The target was the bacterial co-chaperonin GroES.

Target sequence: MSQIKPLSDYVLIEPMDSQTTTPSGIVIPDTAKEKPQQGRVIAAGPGKTEDGKTTPLQVAVGQVVMYKKWGGTEVRQEGKDYLLVKEEDILAIVEE

Starting antibody Fv, with each chain numbered sequentially: VH: EVQLVQSGAEVKKPGSSVKVSCKASGGTFSDYDYSWVRQAPGQGLEWMGAIDPLEDITNYAQKFQGRVTITADESTSTAYMELSSLRSEDTAVYYCARKDDSGTSFAYWGQGTLVTVSS VL: NFMLTQPHSVSESPGKTVTISCTRSSGEISTNKVQWYQQRPGSAPTTVIYEDNKRFSGVPDRFSGSIDSSSNSASLTISGLKTEDEADYYCQSSSVGGTSIIFGGGTKLTVL

Modelled complex:
């Protein structure tokens, strides 16, 4: 089975269903624009390397994150769909 | 009451461009995304792309990437779709559409704009 | 991306039940919610079902939607078929992350 190993500052995200609540139980209103995109980090790259220095990512495997609308590249692993997202397009870590 | 009113029908020659407008009323314009969907005669619905006027970002279907430009003007509450390098197979009715507050369904559609591309 | 495949046409008599299928070509049908639209000639589409199985406001309860993971498909079921139900029907879903909107090829329903 092939596994996706993100490079550089990419992360592999398992998207979460659009719900009225976050994993922490906070109710997200149904009004106005589409709800923020959320997902769990399944894998993470080593960080961006510039001039021989690697800047580590601010997100880690297992965390739930919010990411930019229409962000990321769709990828399939073992019949399931994931998103490959650059760290700059991750807006927040959702803490439980 | 939400309404989407589109510009009138157009006849174009191959190789030219067309720009269709979609004026929205009944709500705050920038609170919603606006999509463009076309339908060739006797054919199905085909999503072309969308704009988020608040964040000023666009999302285009791969088939139309490089030929379609979607813009919005908040001051007039109007979205625009421009399709360039027109061919005869671009002959279609072009709809603008907006989702309802659930964010899943295209609940509101314009009346459609027929664009005919003929030599 | 993926395709949503619908039968080109279906027909049934008034009072009967019809089911229109919508099969997803790759990835799981349950990845994103499925909508169903009705389109009469000369008119824009209108929503019938959203989020797999929810009826849009004003839609009669003889319209229902369902998901079948084993066949990787969604279905629109219309019971008590009326002549006014004669229309084209489209399923619609999104890619993961919402970056693409995909419509099925459409189904012409004839009520005879």
């Amino acid at each position: 089975m092939s596994q996706i190993k993100p490079l550089s500052d990419y992360v592999l995200i398992e998207p979460m269903d659009s719900q009225t609540t976050t994993p922490s139980g906070i109710v997200i209103p149904d009004t106005a624009k589409e709800k923020p995109q959320q997902g769990r980090v399944i894998a993470a790259g080593p960080g961006k390397t510039e001039d021989g220095k690697t800047t580590p990512l601010q997100v880690a495997v297992g965390q739930v994150v919010m990411y930019k609308k229409w962000g990321g590249t769709e990828v399939r692993q073992e019949g399931k769909d994931y998103l490959l997202v650059k760290e700059e397009d991750i807006l927040a870590i959702v803490e439980e | 009451e939400v309404q989407l009113v589109q510009s009138g029908a157009e006849v174009k020659k191959p190789g030219s461009s067309v720009k269709v407008s979609c004026k929205a009323s009944g709500g705050t314009f920038s609170d919603y995304d606006y999509s463009w969907v076309r339908q060739a005669p006797g054919q199905g619905l085909e999503w072309m792309g969308a704009i988020d006027p608040l964040e000023d970002i666009t999302n285009y279907a791969q088939k139309f990437q490089g030929r379609v430009t979607i813009t919005a003007d908040e001051s007039t509450s109007t979205a625009y779709m421009e399709l360039s390098s027109l061919r005869s197979e671009d002959t279609a009715v072009y709809y603008c559409a907006r989702k309802d507050d659930s964010g899943t369904s295209f609940a509101y559609w314009g009346q459609g704009t027929l664009v005919t591309v003929s030599s | 991306n993926f395709m949503l495949t619908q039968p080109h046409s279906v027909s049934e008599s008034p009072g009967k039940t019809v089911t229109i299928s919508c099969t997803r070509s790759s990835g799981e049908i349950s990845t994103n919610k499925v909508q169903w639209y009705q389109q009469r000639p000369g008119s824009a589409p209108t929503t019938v079902i959203y989020e797999d199985n929810k009826r849009f406001s004003g839609v009669p309860d003889r319209f229902s939607g369902s998901i079948d993971s084993s066949s990787n498909s969604a279905s629109l079921t219309i019971s008590g078929l009326k002549t006014e139900d004669e229309a084209d029907y489209y399923c619609q879903s999104s890619s993961v992350g919402g970056t693409s909107i995909i419509f099925g090829g459409g189904t012409k329903l004839t009520v005879l």

Every structure and outcome described here came from computation, and none was measured in an experiment.

The first candidate carried H:D100N/L:T31Q (H: and L: mark the heavy and light chains, and target residues have no prefix). The modelled interface improved. L:T31 had only grazed D81, whereas the longer glutamine lay against K80 and hydrogen-bonded to the D81 backbone. Elsewhere, L:E28 met K80 and the L:G97 backbone bonded to Q37, although H:D33 and H:D52 lost their salt bridges to K33. Neither residue at H:100 made a steady contact, so the glutamine seemed the likelier cause, but it was not tested alone. This candidate became the reference, the design on which further changes were made and judged.

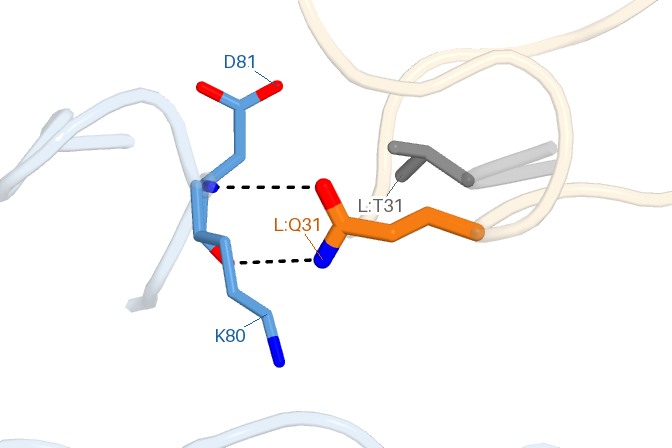
L:T31Q beside K80 and D81, with the old side chain in gray, the new one in orange and target residues in blue. The close-ups each come from a single predicted structure, whose polar contacts are dashed; a bond that most other predictions lack is treated as absent in the text.

With L:G97S, the modelled interface improved on the reference. The glycine's backbone hydrogen bond to Q37 gave way to one with E74, and the serine side chain also bonded to and rested against E74. A small hydroxyl donor probably suited the carboxylate of this strand residue. The change was carried into the new reference.

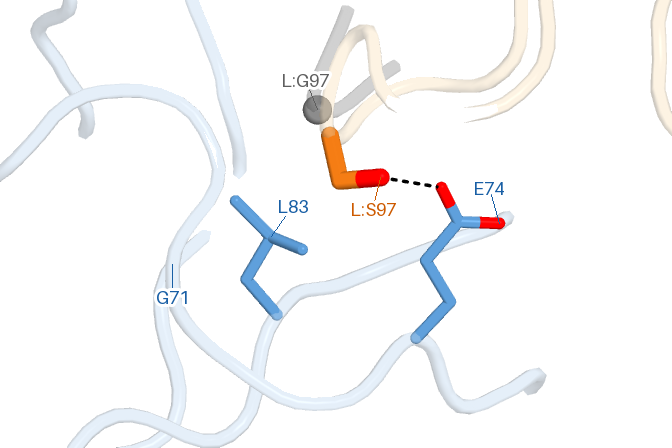
L:G97S with target residues G71, E74 and L83.

L:S100R left the modelled interface about level with the reference. The serine had no lasting contact, while the arginine formed a salt bridge with E74. That carboxylate already had hydrogen-bond partners, so the new pairing may only have repaid the cost of ordering and desolvating a long, charged side chain. The reference stood.

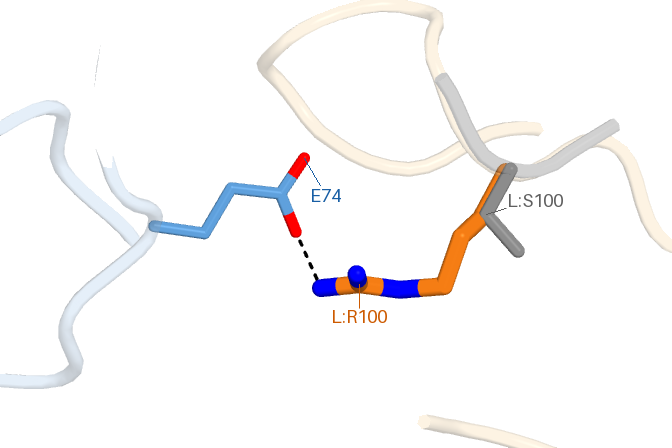
L:S100R with target residue E74.

The next candidate combined H:N59F/H:S102Y, and the modelled interface deteriorated. Phenylalanine sat against W70, as asparagine had. The tyrosine, replacing a serine with no steady contact, spread over P29 to A32 and K35 and bonded to the backbones of P29 and D30. New polar links appeared elsewhere too, but H:Y32 came away from A32 and H:D33 from W70. The added bulk may have disturbed existing packing, though neither change could be blamed alone. Both were dropped.

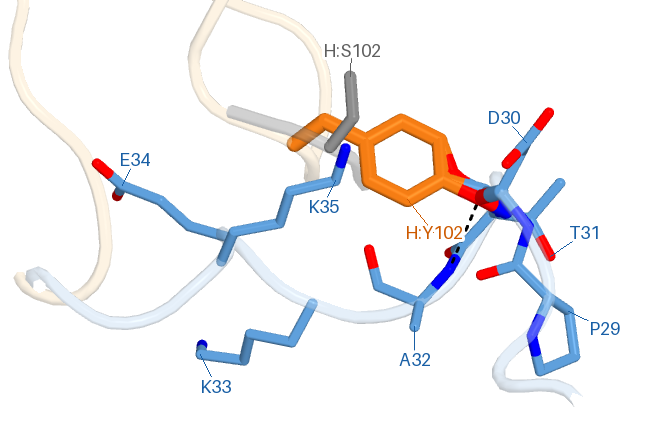
H:S102Y with the target stretch from P29 to K35.

Under H:Y32V/L:G27Y, the modelled interface deteriorated sharply. Valine lost the contact that H:Y32 had made with A32. At L:27, where glycine had only skimmed R76 and D81, tyrosine hydrogen-bonded to R76 and lay across R76, G79, K80 and D81. These gains may have been outweighed by the loss of the heavy-chain ring, or of a loop shape that needed glycine. The reference was kept.

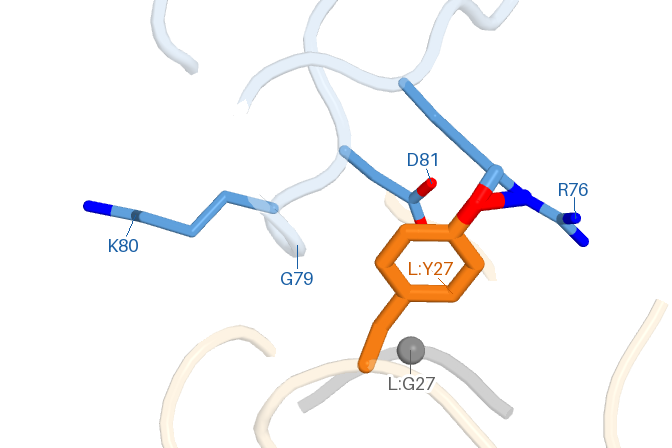
L:G27Y with target residues R76, G79, K80 and D81.

H:D101N/L:K33V came next, and the modelled interface deteriorated. H:D101 had hovered at the edge of the D30 to K35 loop, and asparagine settled against D30, bonding to the P29 and D30 backbones. Valine, however, could not keep the salt bridge from L:K33 to D17. Losing that charge pair was a plausible cause, and neither change was retained.

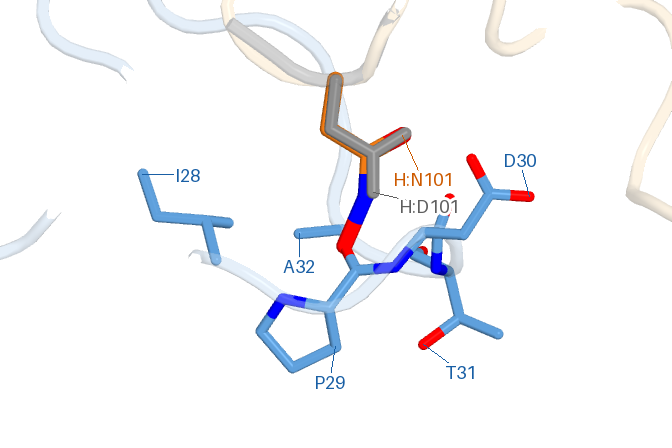
H:D101N with target residues I28 to A32, the old binder overlaid on the new pose.

A large deterioration of the modelled interface followed L:E28D/L:V96N. L:V96 had nestled among P15, E74, D81 and L83, but asparagine kept only P15. The shorter aspartate at L:28 lost G79 and K80, and L:Q31 also let go of K80 and D81. New hydrogen bonds to K33 and R76 did not compensate. A polar amide probably fitted the partly nonpolar valine site poorly, although the shortening at L:28 could have contributed. The candidate was discarded.

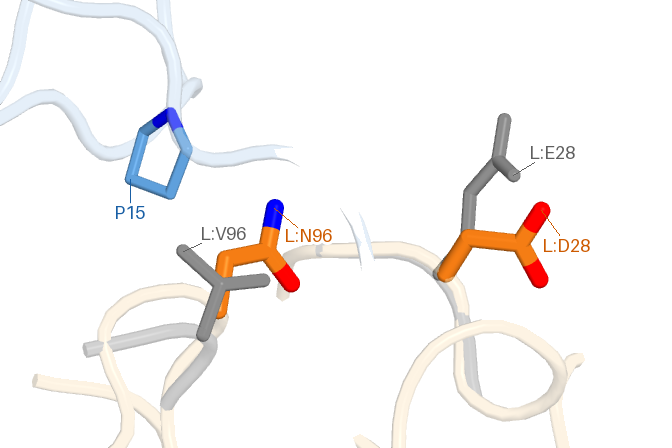
L:V96N and L:E28D with target residue P15, the old binder overlaid on the new pose.

H:D101G made no appreciable difference to the modelled interface. In place of the aspartate's glancing contacts with the target loop, glycine formed a main-chain hydrogen bond with the D30 backbone. L:S26 also bonded to R76, and L:K54 to T20. The aspartate side chain appeared dispensable, but the reference remained as it was.

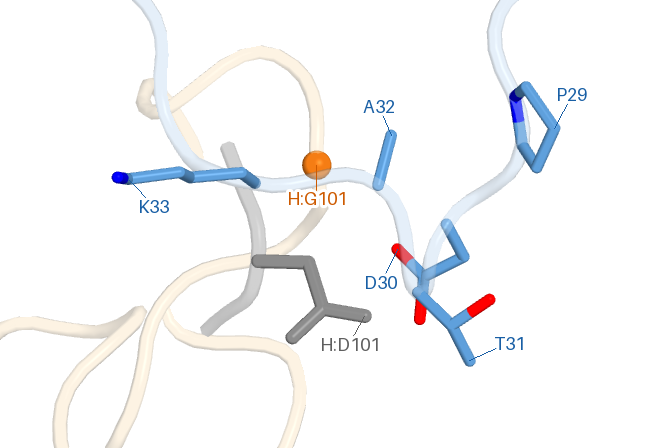
H:D101G with target residues P29 to K33.

When H:Y32N/L:G27K was tried, the modelled interface deteriorated markedly. Asparagine gave up the tyrosine's contact with A32 and only brushed K33, while lysine found no steady partner where glycine had skirted R76 and D81. As with H:Y32V/L:G27Y, the result suggested that at least one original residue mattered, without showing which. Neither change was kept.

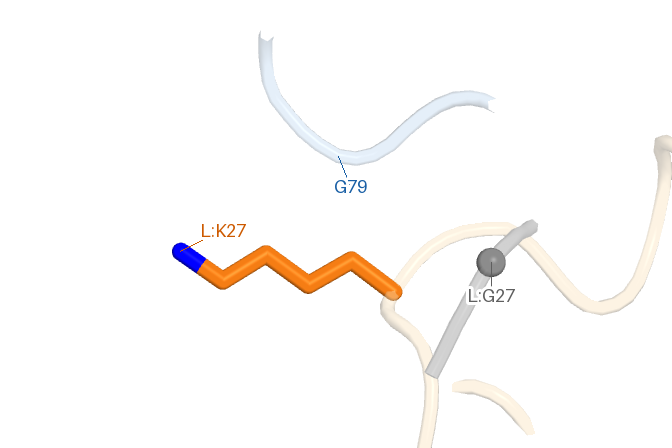
L:G27K with target residue G79, the old binder overlaid on the new pose.

H:D52I/L:S26T caused the modelled interface to deteriorate. Isoleucine touched both K69 and W70 but could not reproduce the aspartate's salt bridge to K69. The contacts of H:Y32 with A32 and H:D33 with W70 also disappeared, though the L:G98 backbone gained a bond to W70. Threonine at L:26 stayed as marginal to R76 as serine had been, which made the lost charge the more likely cause. The reference was unchanged.

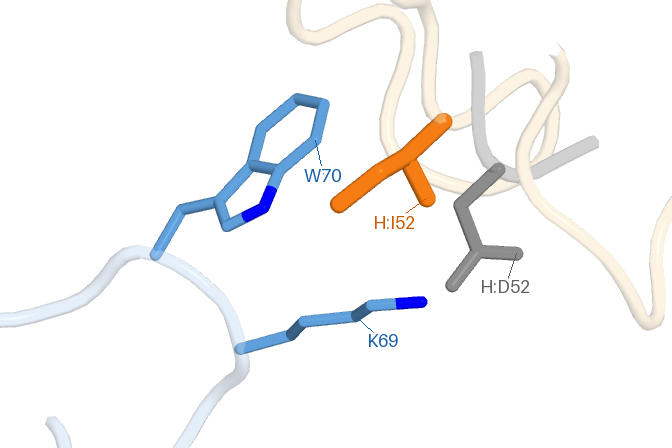
H:D52I with target residues K69 and W70.

For L:E28L/L:G98K, the modelled interface improved. Glutamate had rested on G79 and K80, and leucine kept the K80 contact, perhaps suiting the lysine's hydrocarbon stem. L:K98 made only faint contact with E34, Q37 and W70, much as glycine had with W70 and E74, though its charge may have complemented the nearby acids. L:S26 gained a hydrogen bond to R76. The contacts did not clearly explain the gain or assign it to either change. Both entered the reference.

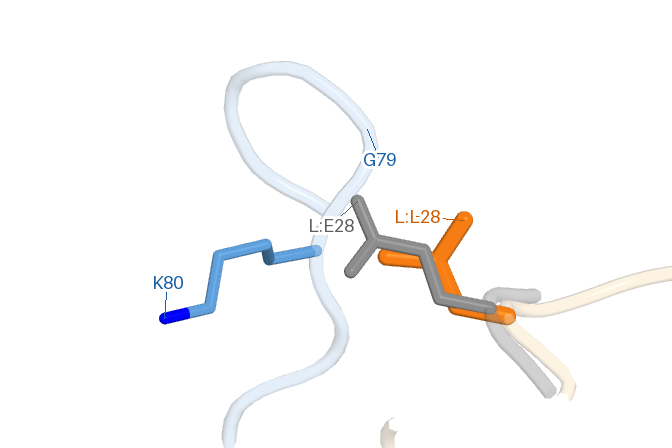
L:E28L with target residues G79 and K80.

L:G27E was tested alone, and the modelled interface deteriorated severely. Unlike glycine, glutamate formed a salt bridge with R76 and bonded to the D81 backbone, but it also brought its charge close to the D81 carboxylate. The binder shifted, gaining contacts through L:S97 and L:T99 while L:L28 and L:Q31 lost their hold on the K80 and D81 segment. Repulsion may have played a part, but aromatic and basic residues here had also accompanied large losses, so a need for glycine's small size or flexibility fitted all three better. The change was rejected.

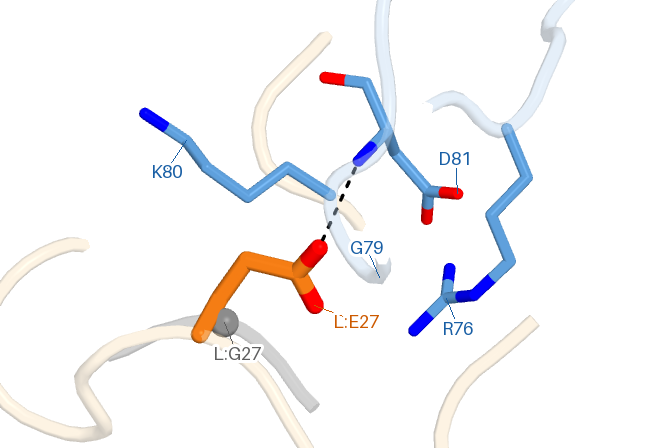
L:G27E with target residues R76, G79, K80 and D81, the old binder overlaid on the new pose.

After H:I51V, the modelled interface was essentially the same. Both residues lay at the fringe of W70, so trimming one carbon presumably removed little that the target used. The reference kept its isoleucine.

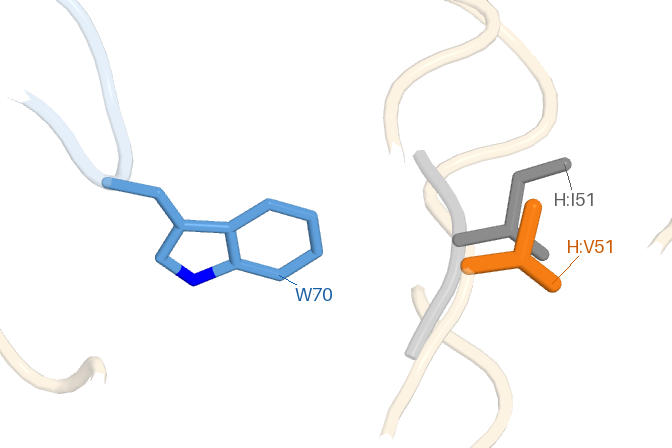
H:I51V with target residue W70.

The pair L:L28I/L:T99S led to a deterioration of the modelled interface. Isoleucine retained the leucine's contact with K80 and added G79, whereas serine only grazed W70 and E74, giving up the threonine's close fit against W70. The missing methyl group may have mattered beside the indole ring, although an effect of branching at L:28 could not be excluded. Both changes were set aside.

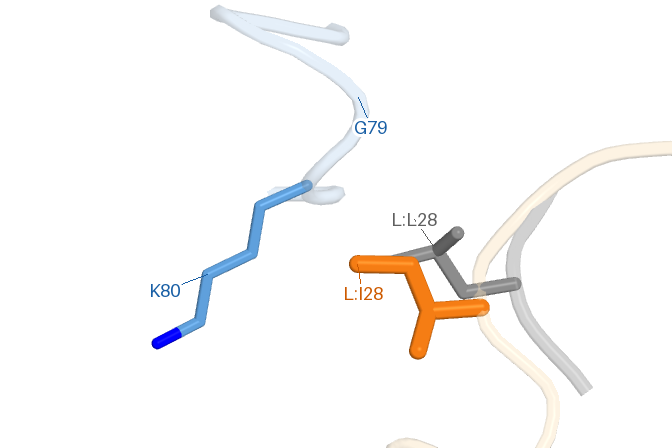
L:L28I with target residues G79 and K80.

With H:D101P/L:S95T, the modelled interface held roughly steady. Proline extended the aspartate's A32 contact to I28 and D30 and made a backbone hydrogen bond with K35. Threonine preserved the serine's bond to E74 and added packing there, while H:Y32 and H:R98 gained bonds to the target loop's backbone. The contacts did not explain why these additions brought no net benefit, and neither change was adopted.

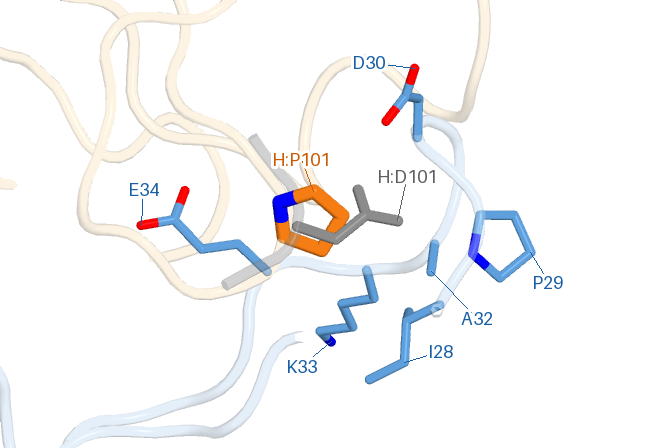
H:D101P with target residues I28, P29, D30, A32, K33 and E34, the old binder overlaid on the new pose.

The best design overall carried H:D100N/L:E28L/L:T31Q/L:G97S/L:G98K. Its modelled interface was greatly improved over the start and was predicted with confidence.

Final sequence: VH: EVQLVQSGAEVKKPGSSVKVSCKASGGTFSDYDYSWVRQAPGQGLEWMGAIDPLEDITNYAQKFQGRVTITADESTSTAYMELSSLRSEDTAVYYCARKNDSGTSFAYWGQGTLVTVSS VL: NFMLTQPHSVSESPGKTVTISCTRSSGLISQNKVQWYQQRPGSAPTTVIYEDNKRFSGVPDRFSGSIDSSSNSASLTISGLKTEDEADYYCQSSSVSKTSIIFGGGTKLTVL

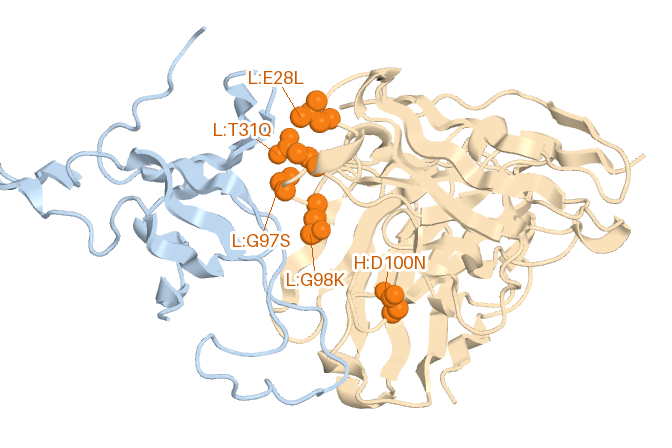
The whole final complex, with the target in pale blue, the binder in pale orange and side chains that differ from the start as orange spheres.

The predictions favored a binder that surrounded W70 with H:D33, H:A50, H:D52, H:I57, H:N59 and L:T99, with the two aspartates also pairing with K69. Along the target's strands, they favored small hydroxyl side chains at L:95 and L:97 for E74, and a compact nonpolar residue at L:96 against P15 and L83. The preferred design also placed glutamine at L:31 to reach the D81 backbone, leucine at L:28 against K80, and serine at L:26 to bond with R76. Among the gains, only L:G97S was isolated from a partner change.

The predictions argued against replacing L:G27 and, on the weaker evidence of paired changes, against losing the H:Y32 ring, the L:T99 methyl, the nonpolar character of L:V96 or the charges of H:D52 and L:K33. Extra contacts with the target loop around D30 never came with an improvement. What fared best was modest refinement near E74, K80 and D81 that preserved the grip on K69 and W70.